# Nanobody replacements at a helical site on Alba

Target, the archaeal DNA/RNA-binding protein Alba: MDVEHAKKEKVSKNSENTVFVGNKPLMSYVTSTVMQLKTVPEVTIKARGKFISKAVDITEVIRKRFLKEQIPEIKEIKIGTEEYSQDSRQIKVSTIDIILANRA

Starting nanobody: QVQLVESGGGLVQAGGSLRLSCTASGRTSSIAFVAWFRQAPGKEREFLATVLFLGNIPYYMDSVKGRFTISRDKGKNTVYLQMDSLKPEDTAVYYCTATLTDSLWSDYWGQGTQVTVSS

A model of the two together, with the target as the first chain:
Amino acid sequence: MDVEHAKKEKVSKNSENTVFVGNKPLMSYVTSTVMQLKTVPEVTIKARGKFISKAVDITEVIRKRFLKEQIPEIKEIKIGTEEYSQDSRQIKVSTIDIILANRA
Amino acid sequence: QVQLVESGGGLVQAGGSLRLSCTASGRTSSIAFVAWFRQAPGKEREFLATVLFLGNIPYYMDSVKGRFTISRDKGKNTVYLQMDSLKPEDTAVYYCTATLTDSLWSDYWGQGTQVTVSS
């Protein structure tokens, strides 16, 4: 109960300022990130496993291809491991969080 | 392949306005974003503004924010740069560029259009 509640709370909070990278076209994530940065000072691009390289591509498309040098800075890059239960198994997966921040 | 043609440049008095057009042909459905640059004689090329096609999201450099507006006419495959309150410092050749969704690490460039702002 408490673990599940904490996980849902974390996910809800992260989804407000977080772009979770998955199977959608890369430009969908670019668009979502840019739109959020118009209203919040920081956005986290979060990815797991095979999507980690895509998170890096999204970041660099935003910074170097679309916005050029006048742009969100990379405030922090965090890597780690997430653990979750699926089908009575404990699953571990590599993660990345890339925190993009607007210039003031 | 995408071809870009800029138009709408010319001579204008300081304080005046011009609207530049960037018309695309070819693989226009693959365009991810279009950007405007300018280059004055003896200076490096300067990025000005860009528009992300998905969501129609513009972005401006501080040097032109509030004076220049980028917009798009989807039906004509055309991106505009409306330039207001022009200054002699805005004198330059203006270029548009396009980046395609399947070639995000390269750009197509137009030939440019001259803008001259007299004092």

The site spanned two helical stretches of the target. The binder's CDR2 lay against target M27, T31, M35 and K38 and reached F66 and L67, while CDR3 met target M27, E60, V61 and R65. CDR1 touched both stretches.

All structures and outcomes here were computed, and none was measured. Numbering is sequential along each chain and follows no antibody scheme.

## Mutant 1

The binder replacements were I to Y at position 57 and T to S at 101. I57 had rested against target M35 and K38, and T101 had grazed target M27. Modelling indicated greatly impaired binding. No reliable pose emerged, leaving the cause open.

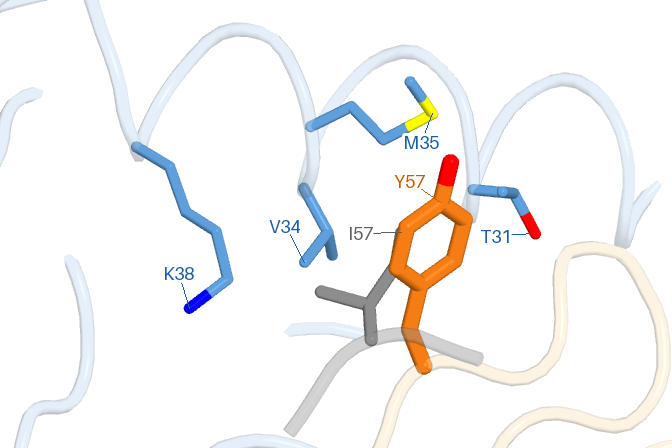
I to Y at position 57, with the old side chain gray, the new one orange, and target T31, V34, M35 and K38 blue. These views use one predicted model apiece and draw its polar contacts as dashes; the text follows the consensus of the predictions, so the two can differ.

## Mutant 2

L to F at position 54 accompanied I to Y at 57. L54 had touched target M27 and T31, hydrogen-bonding to T31 through its backbone; I57 had met target M35 and K38. The complex was predicted to form far less readily. Its geometry was uncertain, but two added rings may have crowded CDR2.

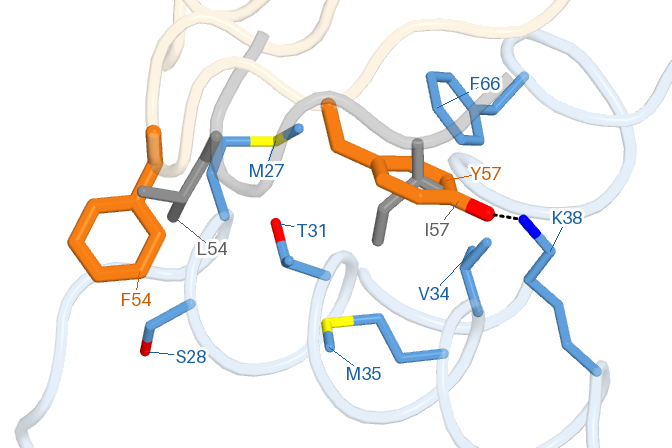
L to F at 54 and I to Y at 57, with target M27, T31, M35 and K38.

## Mutant 3

F to R at position 33 came with L to F at 54. F33 had lain against target R65 and F66, and L54 against target M27 and T31. Carrying both, the binder was expected to attach much less firmly. No dependable placement was found; positive charge near target R65 was one possible liability.

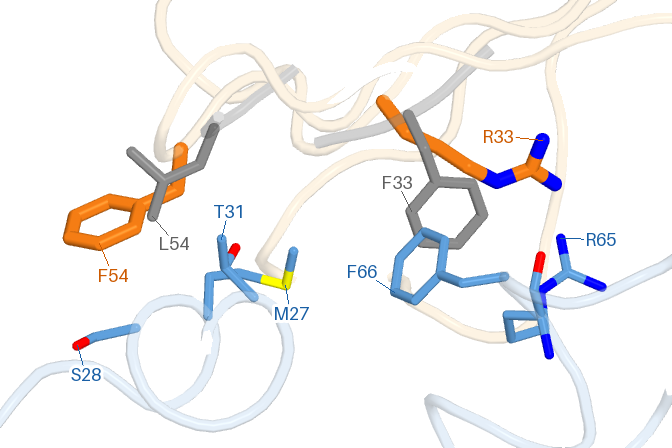
F to R at 33 and L to F at 54, with target M27, T31, R65 and F66.

## Mutant 4

T to K at position 50 was paired with L to M at 52. T50 had touched target F66, and L52 target M27, V30, T31 and F66. With this pair, the binder was predicted to outbind the starting design, and it became the running best.

K50 kept the F66 contact, hydrogen-bonded to the target backbone at R65 and F66, and formed a salt bridge with target E69. M52 retained leucine's partners. Binder T99 gained a hydrogen bond to target R65, and framework contact moved from target K68 to E69. Lysine's reach and charge plausibly helped, although neither replacement was tested alone.

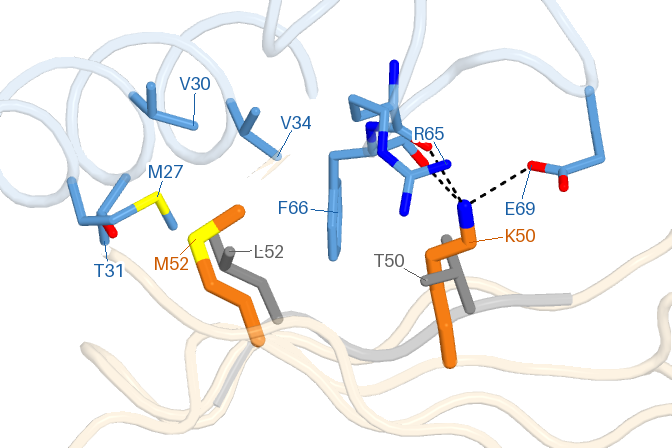
T to K at 50 and L to M at 52, with target M27, R65, F66 and E69.

## Mutant 5

The replacements were G to Y at position 55 and T to Y at 101. G55 had skimmed target T31, and T101 had rested on target M27. The mutant was predicted to lose much of its affinity. It lacked a credible pose, perhaps because neither position had room for a ring.

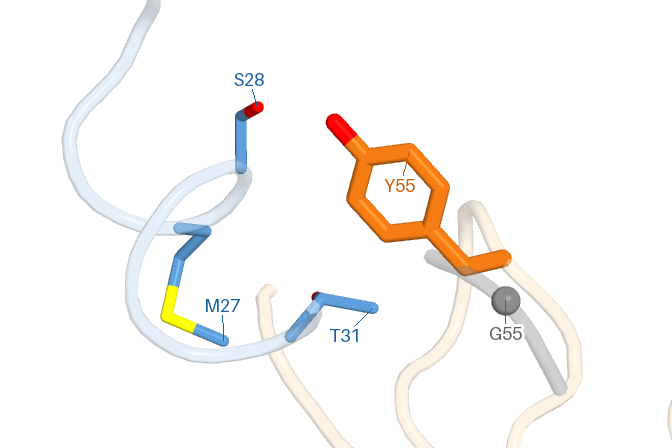
G to Y at 55, with target M27, S28 and T31.

## Mutant 6

L to T at position 54 joined T to Q at 99. L54 had covered target M27, S28 and T31, while T99 had hydrogen-bonded to target R65. Computed binding was severely impaired. The pose was unresolved; reduced nonpolar surface or a displaced hydrogen bond could have contributed.

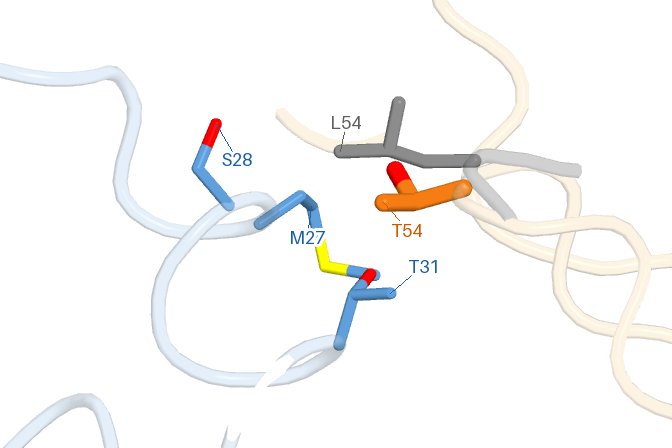
L to T at 54, overlaid on the earlier pose, with target M27, S28 and T31.

## Mutant 7

I to V at position 57 accompanied D to S at 107. I57 had contacted target T31, M35 and K38, and D107 had formed a salt bridge with target R65. The modelled complex formed far less readily. No trustworthy arrangement emerged, and losing the charge opposite R65 was a plausible cause.

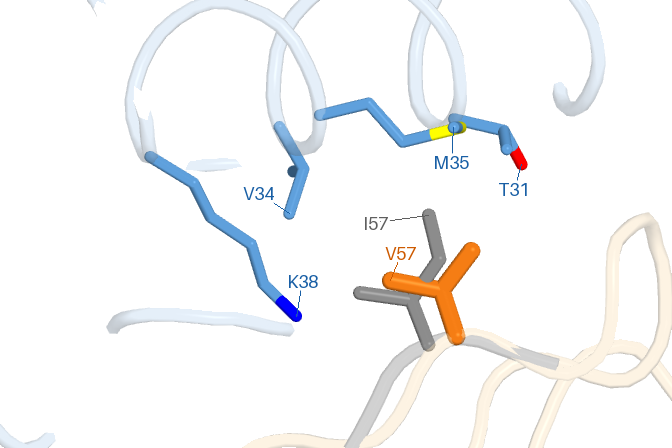
I to V at 57, with target T31, V34, M35 and K38.

## Mutant 8

Y to F at position 59 came with L to E at 104. Y59 had leaned on target F66 and L67; L104 had touched target V61, its backbone hydrogen-bonded to target R65. The binder was predicted to attach far less firmly. Its placement was uncertain, but a carboxylate probably suited nonpolar V61 poorly.

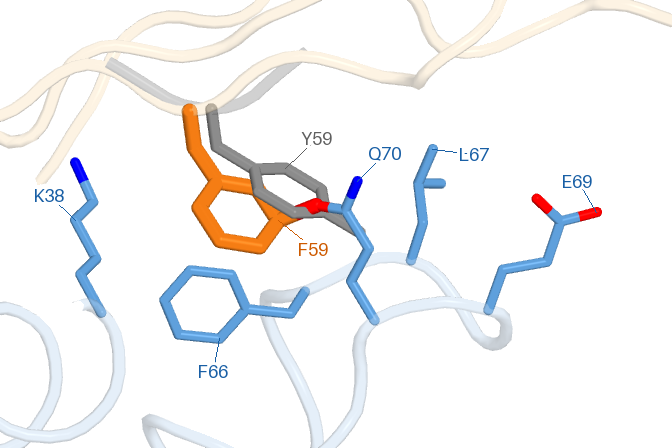
Y to F at 59, with target K38, F66, L67 and Q70.

## Mutant 9

The replacements were I to G at position 57 and Y to T at 59. I57 had met target T31, M35 and K38, and Y59 target F66 and L67. With both included, the binder was expected to fall far short of the running best. It found no clear pose, possibly because so much packing surface had gone.

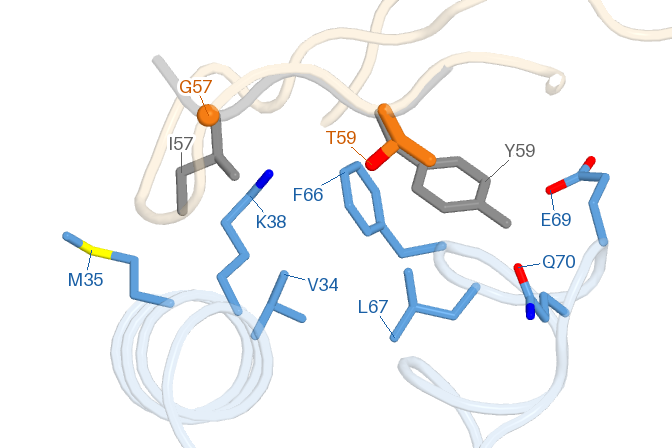
I to G at 57 and Y to T at 59, overlaid on the earlier pose, with target M35, K38, F66 and L67.

## Mutant 10

K to R at position 50 joined S to P at 106. K50 had engaged target R65, F66 and E69, while S106 had only brushed R65. Predicted affinity fell steeply, with no reliable pose. Arginine preserved the charge, so its bulkier tip or proline's backbone constraint may have interfered.

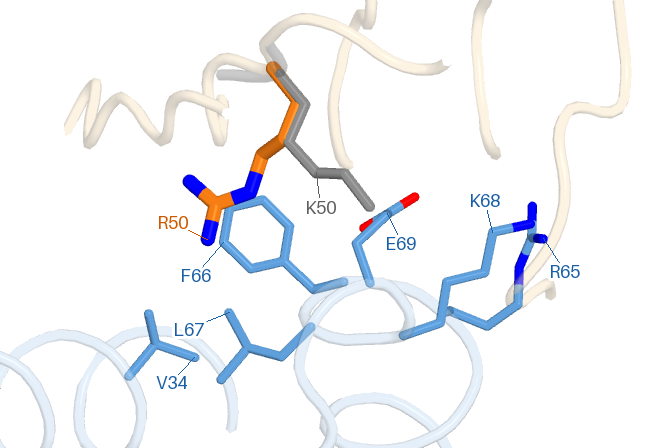
K to R at 50, overlaid on the earlier pose, with target R65, F66 and E69.

## Mutant 11

P to A at position 58 accompanied W to F at 105. The P58 backbone had hydrogen-bonded to target K38, and W105 had lain across target E60, K64 and R65. Modelling showed greatly impaired binding.

A58 kept the hydrogen bond, F105 touched target E60, V61 and R65, and binder M52 lost target V30. These modest shifts hardly explained the drop; proline's rigidity or tryptophan's broader ring may have mattered.

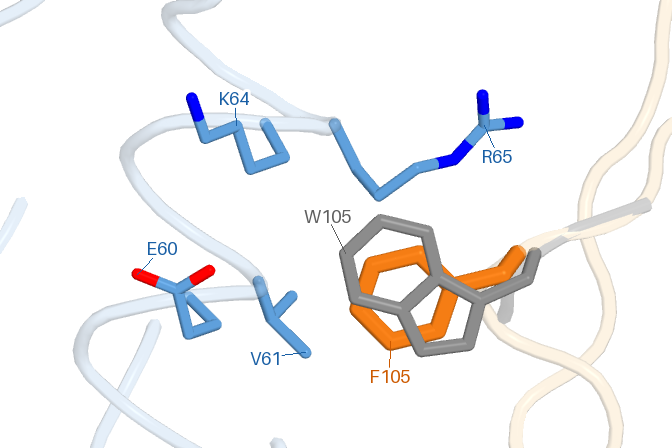
W to F at 105, with target E60, V61, K64 and R65.

## Mutant 12

G to S at position 55 came with L to F at 104. G55 had grazed target T31, and L104 had engaged target V61 and R65. The complex was computed to form much less readily. No pose was convincing; the loops may have needed glycine's flexibility or leucine's shape.

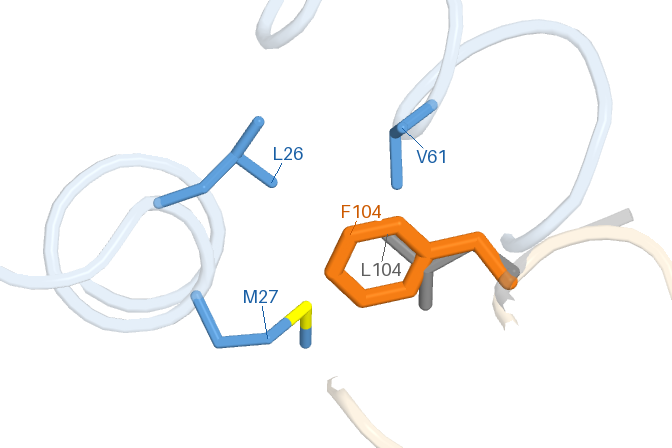
L to F at 104, with target L26, M27 and V61.

## Mutant 13

The replacements were L to V at position 104 and D to G at 107. L104 had met target V61 and R65, and D107 had paired with the charge of R65. The binder was expected to attach far less firmly.

V104 kept both the packing and the backbone hydrogen bond, but G107 scarcely reached R65. Binder M52 and L54 lost target M27, while binder Y59 gained target V34 and K38. The missing salt bridge was a likely factor, consistent with mutant 7, though never isolated.

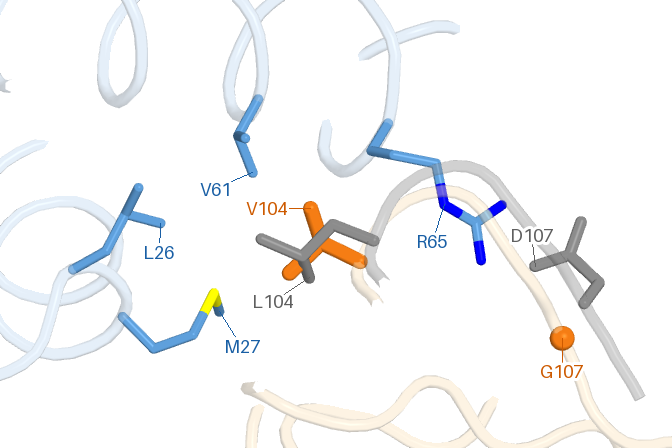
L to V at 104 and D to G at 107, with target M27, V61 and R65.

## Mutant 14

L to I at position 54 joined G to N at 55. L54 had covered target M27, S28 and T31, with G55 just reaching T31. The binder was predicted to underperform the running best by a wide margin. Its pose was unsettled; altered branching or the loss of glycine may have strained the turn.

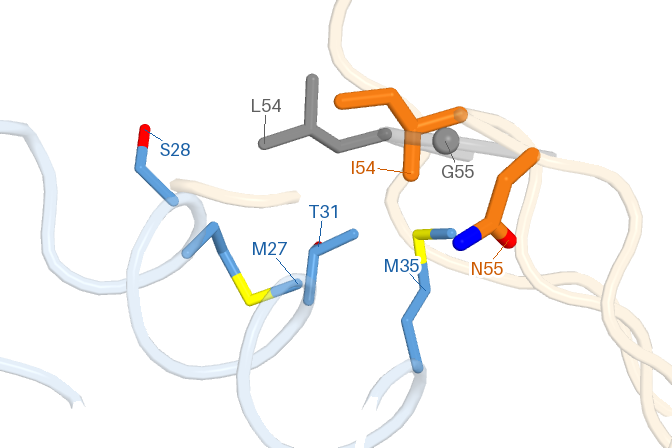
L to I at 54 and G to N at 55, with target M27, S28 and T31.

## Mutant 15

L to I at position 104 accompanied W to F at 105. L104 had contacted target V61 and R65, and W105 target E60, K64 and R65. The mutant lost much of its predicted affinity and could not be placed reliably. Both residues remained hydrophobic, suggesting that shape mattered here.

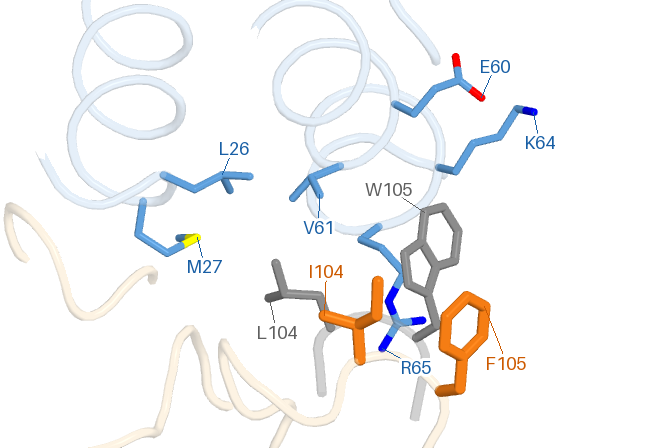
L to I at 104 and W to F at 105, overlaid on the earlier pose, with target E60, V61, K64 and R65.

## Mutant 16

M to L at position 52, a reversion, came with Y to H at 59. M52 had touched target M27, V30, T31 and F66, and Y59 target F66 and L67. Modelled binding improved, and this mutant became the running best.

L52 touched only target T31 and F66, and binder L54 lost target M27. H59 kept tyrosine's partners and added target Q70. A smaller polar ring may have suited this edge of the helix, but its effect could not be separated from the reversion.

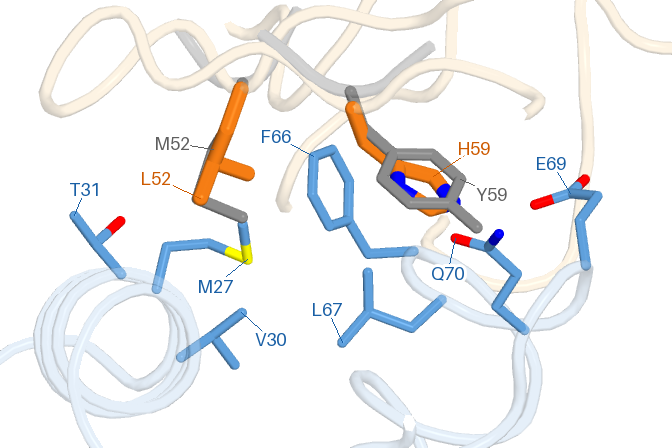
M to L at 52 and Y to H at 59, with target T31, F66, L67 and Q70.

## Mutant 17

L to F at position 54 and I to Y at 57 were applied to the new running best. L54 had met target S28 and T31, and I57 target T31, M35 and K38. The complex was predicted to form less readily.

F54 reached target M27, and Y57 reached target V34. Target K38 lost its hydrogen bond to the binder's P58 backbone and gained one to H59, which left target Q70. The larger rings seemingly fitted only by rearranging their neighbours.

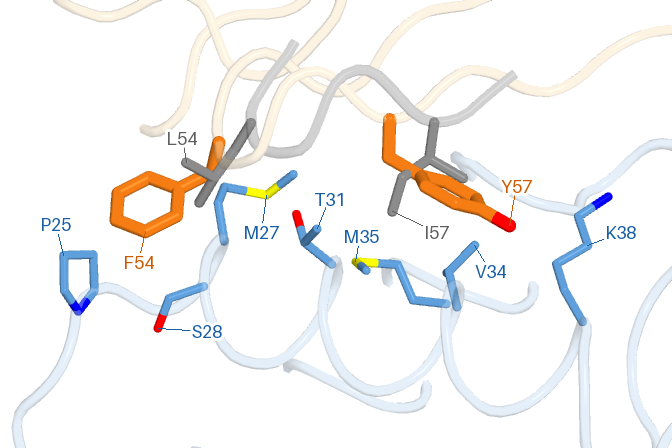
L to F at 54 and I to Y at 57, with target M27, T31, V34 and K38.

## Mutant 18

F to R at position 33 joined I to Y at 57. F33 had rested on target R65 and F66, and I57 on target T31, M35 and K38. The binder was computed to attach much less firmly. Without a dependable pose, neither the added charge nor the added bulk could be singled out.

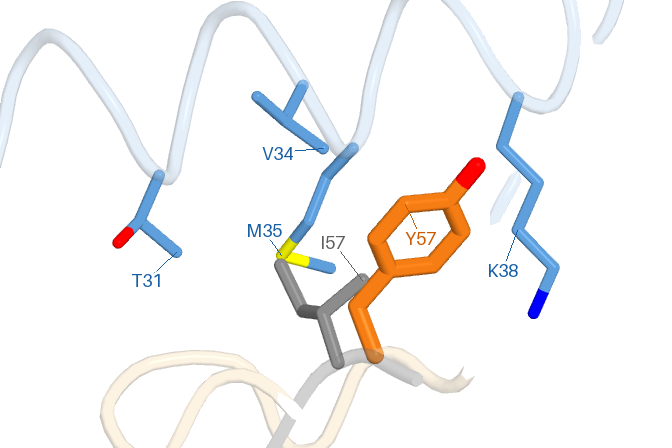
I to Y at 57, with target T31, V34, M35 and K38.

## Mutant 19

F to R at position 33 accompanied L to F at 54. F33 had contacted target R65 and F66, and L54 target S28 and T31. With this pair, the binder was expected to trail far behind the running best.

R33 formed a salt bridge with target E69 and a hydrogen bond to the target's R65 backbone, but sat near positively charged target K68. F54 met target M27, T31, V34 and F66. Binder K50 lost its R65 hydrogen bond and F66 packing, suggesting that arginine competed for the same site.

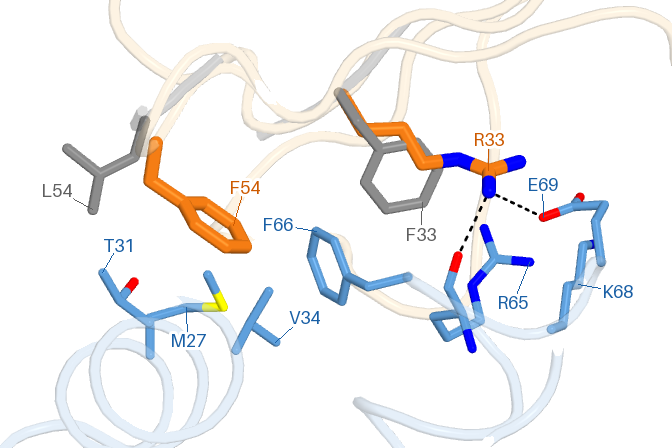
F to R at 33 and L to F at 54, with the old binder overlaid on the new pose, beside target T31, R65, F66, K68 and E69.

## What the predictions favored

The best design overall was mutant 16: QVQLVESGGGLVQAGGSLRLSCTASGRTSSIAFVAWFRQAPGKEREFLAKVLFLGNIPHYMDSVKGRFTISRDKGKNTVYLQMDSLKPEDTAVYYCTATLTDSLWSDYWGQGTQVTVSS

It differed from the start by T to K at position 50 and Y to H at 59. Its predicted binding was far better than the start's, with moderate confidence in the interface.

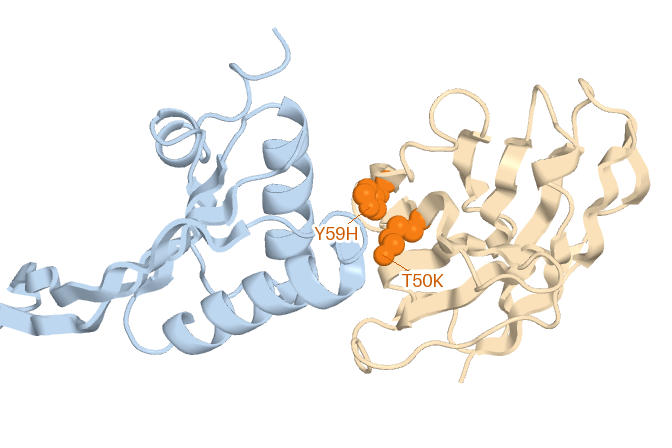
The final complex, with the target pale blue, the binder pale orange and side chains differing from the start as orange spheres.

Because replacements came in pairs, preferences at single positions remained inferences. Around target R65, F66 and E69, the predictions favored aromatic F33, long cationic K50, hydrogen-bonding T99 and acidic D107 on the binder, with a compact polar ring at 59. Along the target helix bearing T31, they favored aliphatic side chains at binder positions 52, 54 and 57, with G55 and P58 retained. Binder L104 and W105 supplied a leucine for target V61 and a broad ring for target E60, K64 and R65.

The predictions disfavored pairs that removed the charge at binder position 107, put arginine at 33 or 50, added rings at 54, 55 or 57, or reshaped 54, 57, 104 or 105, even conservatively.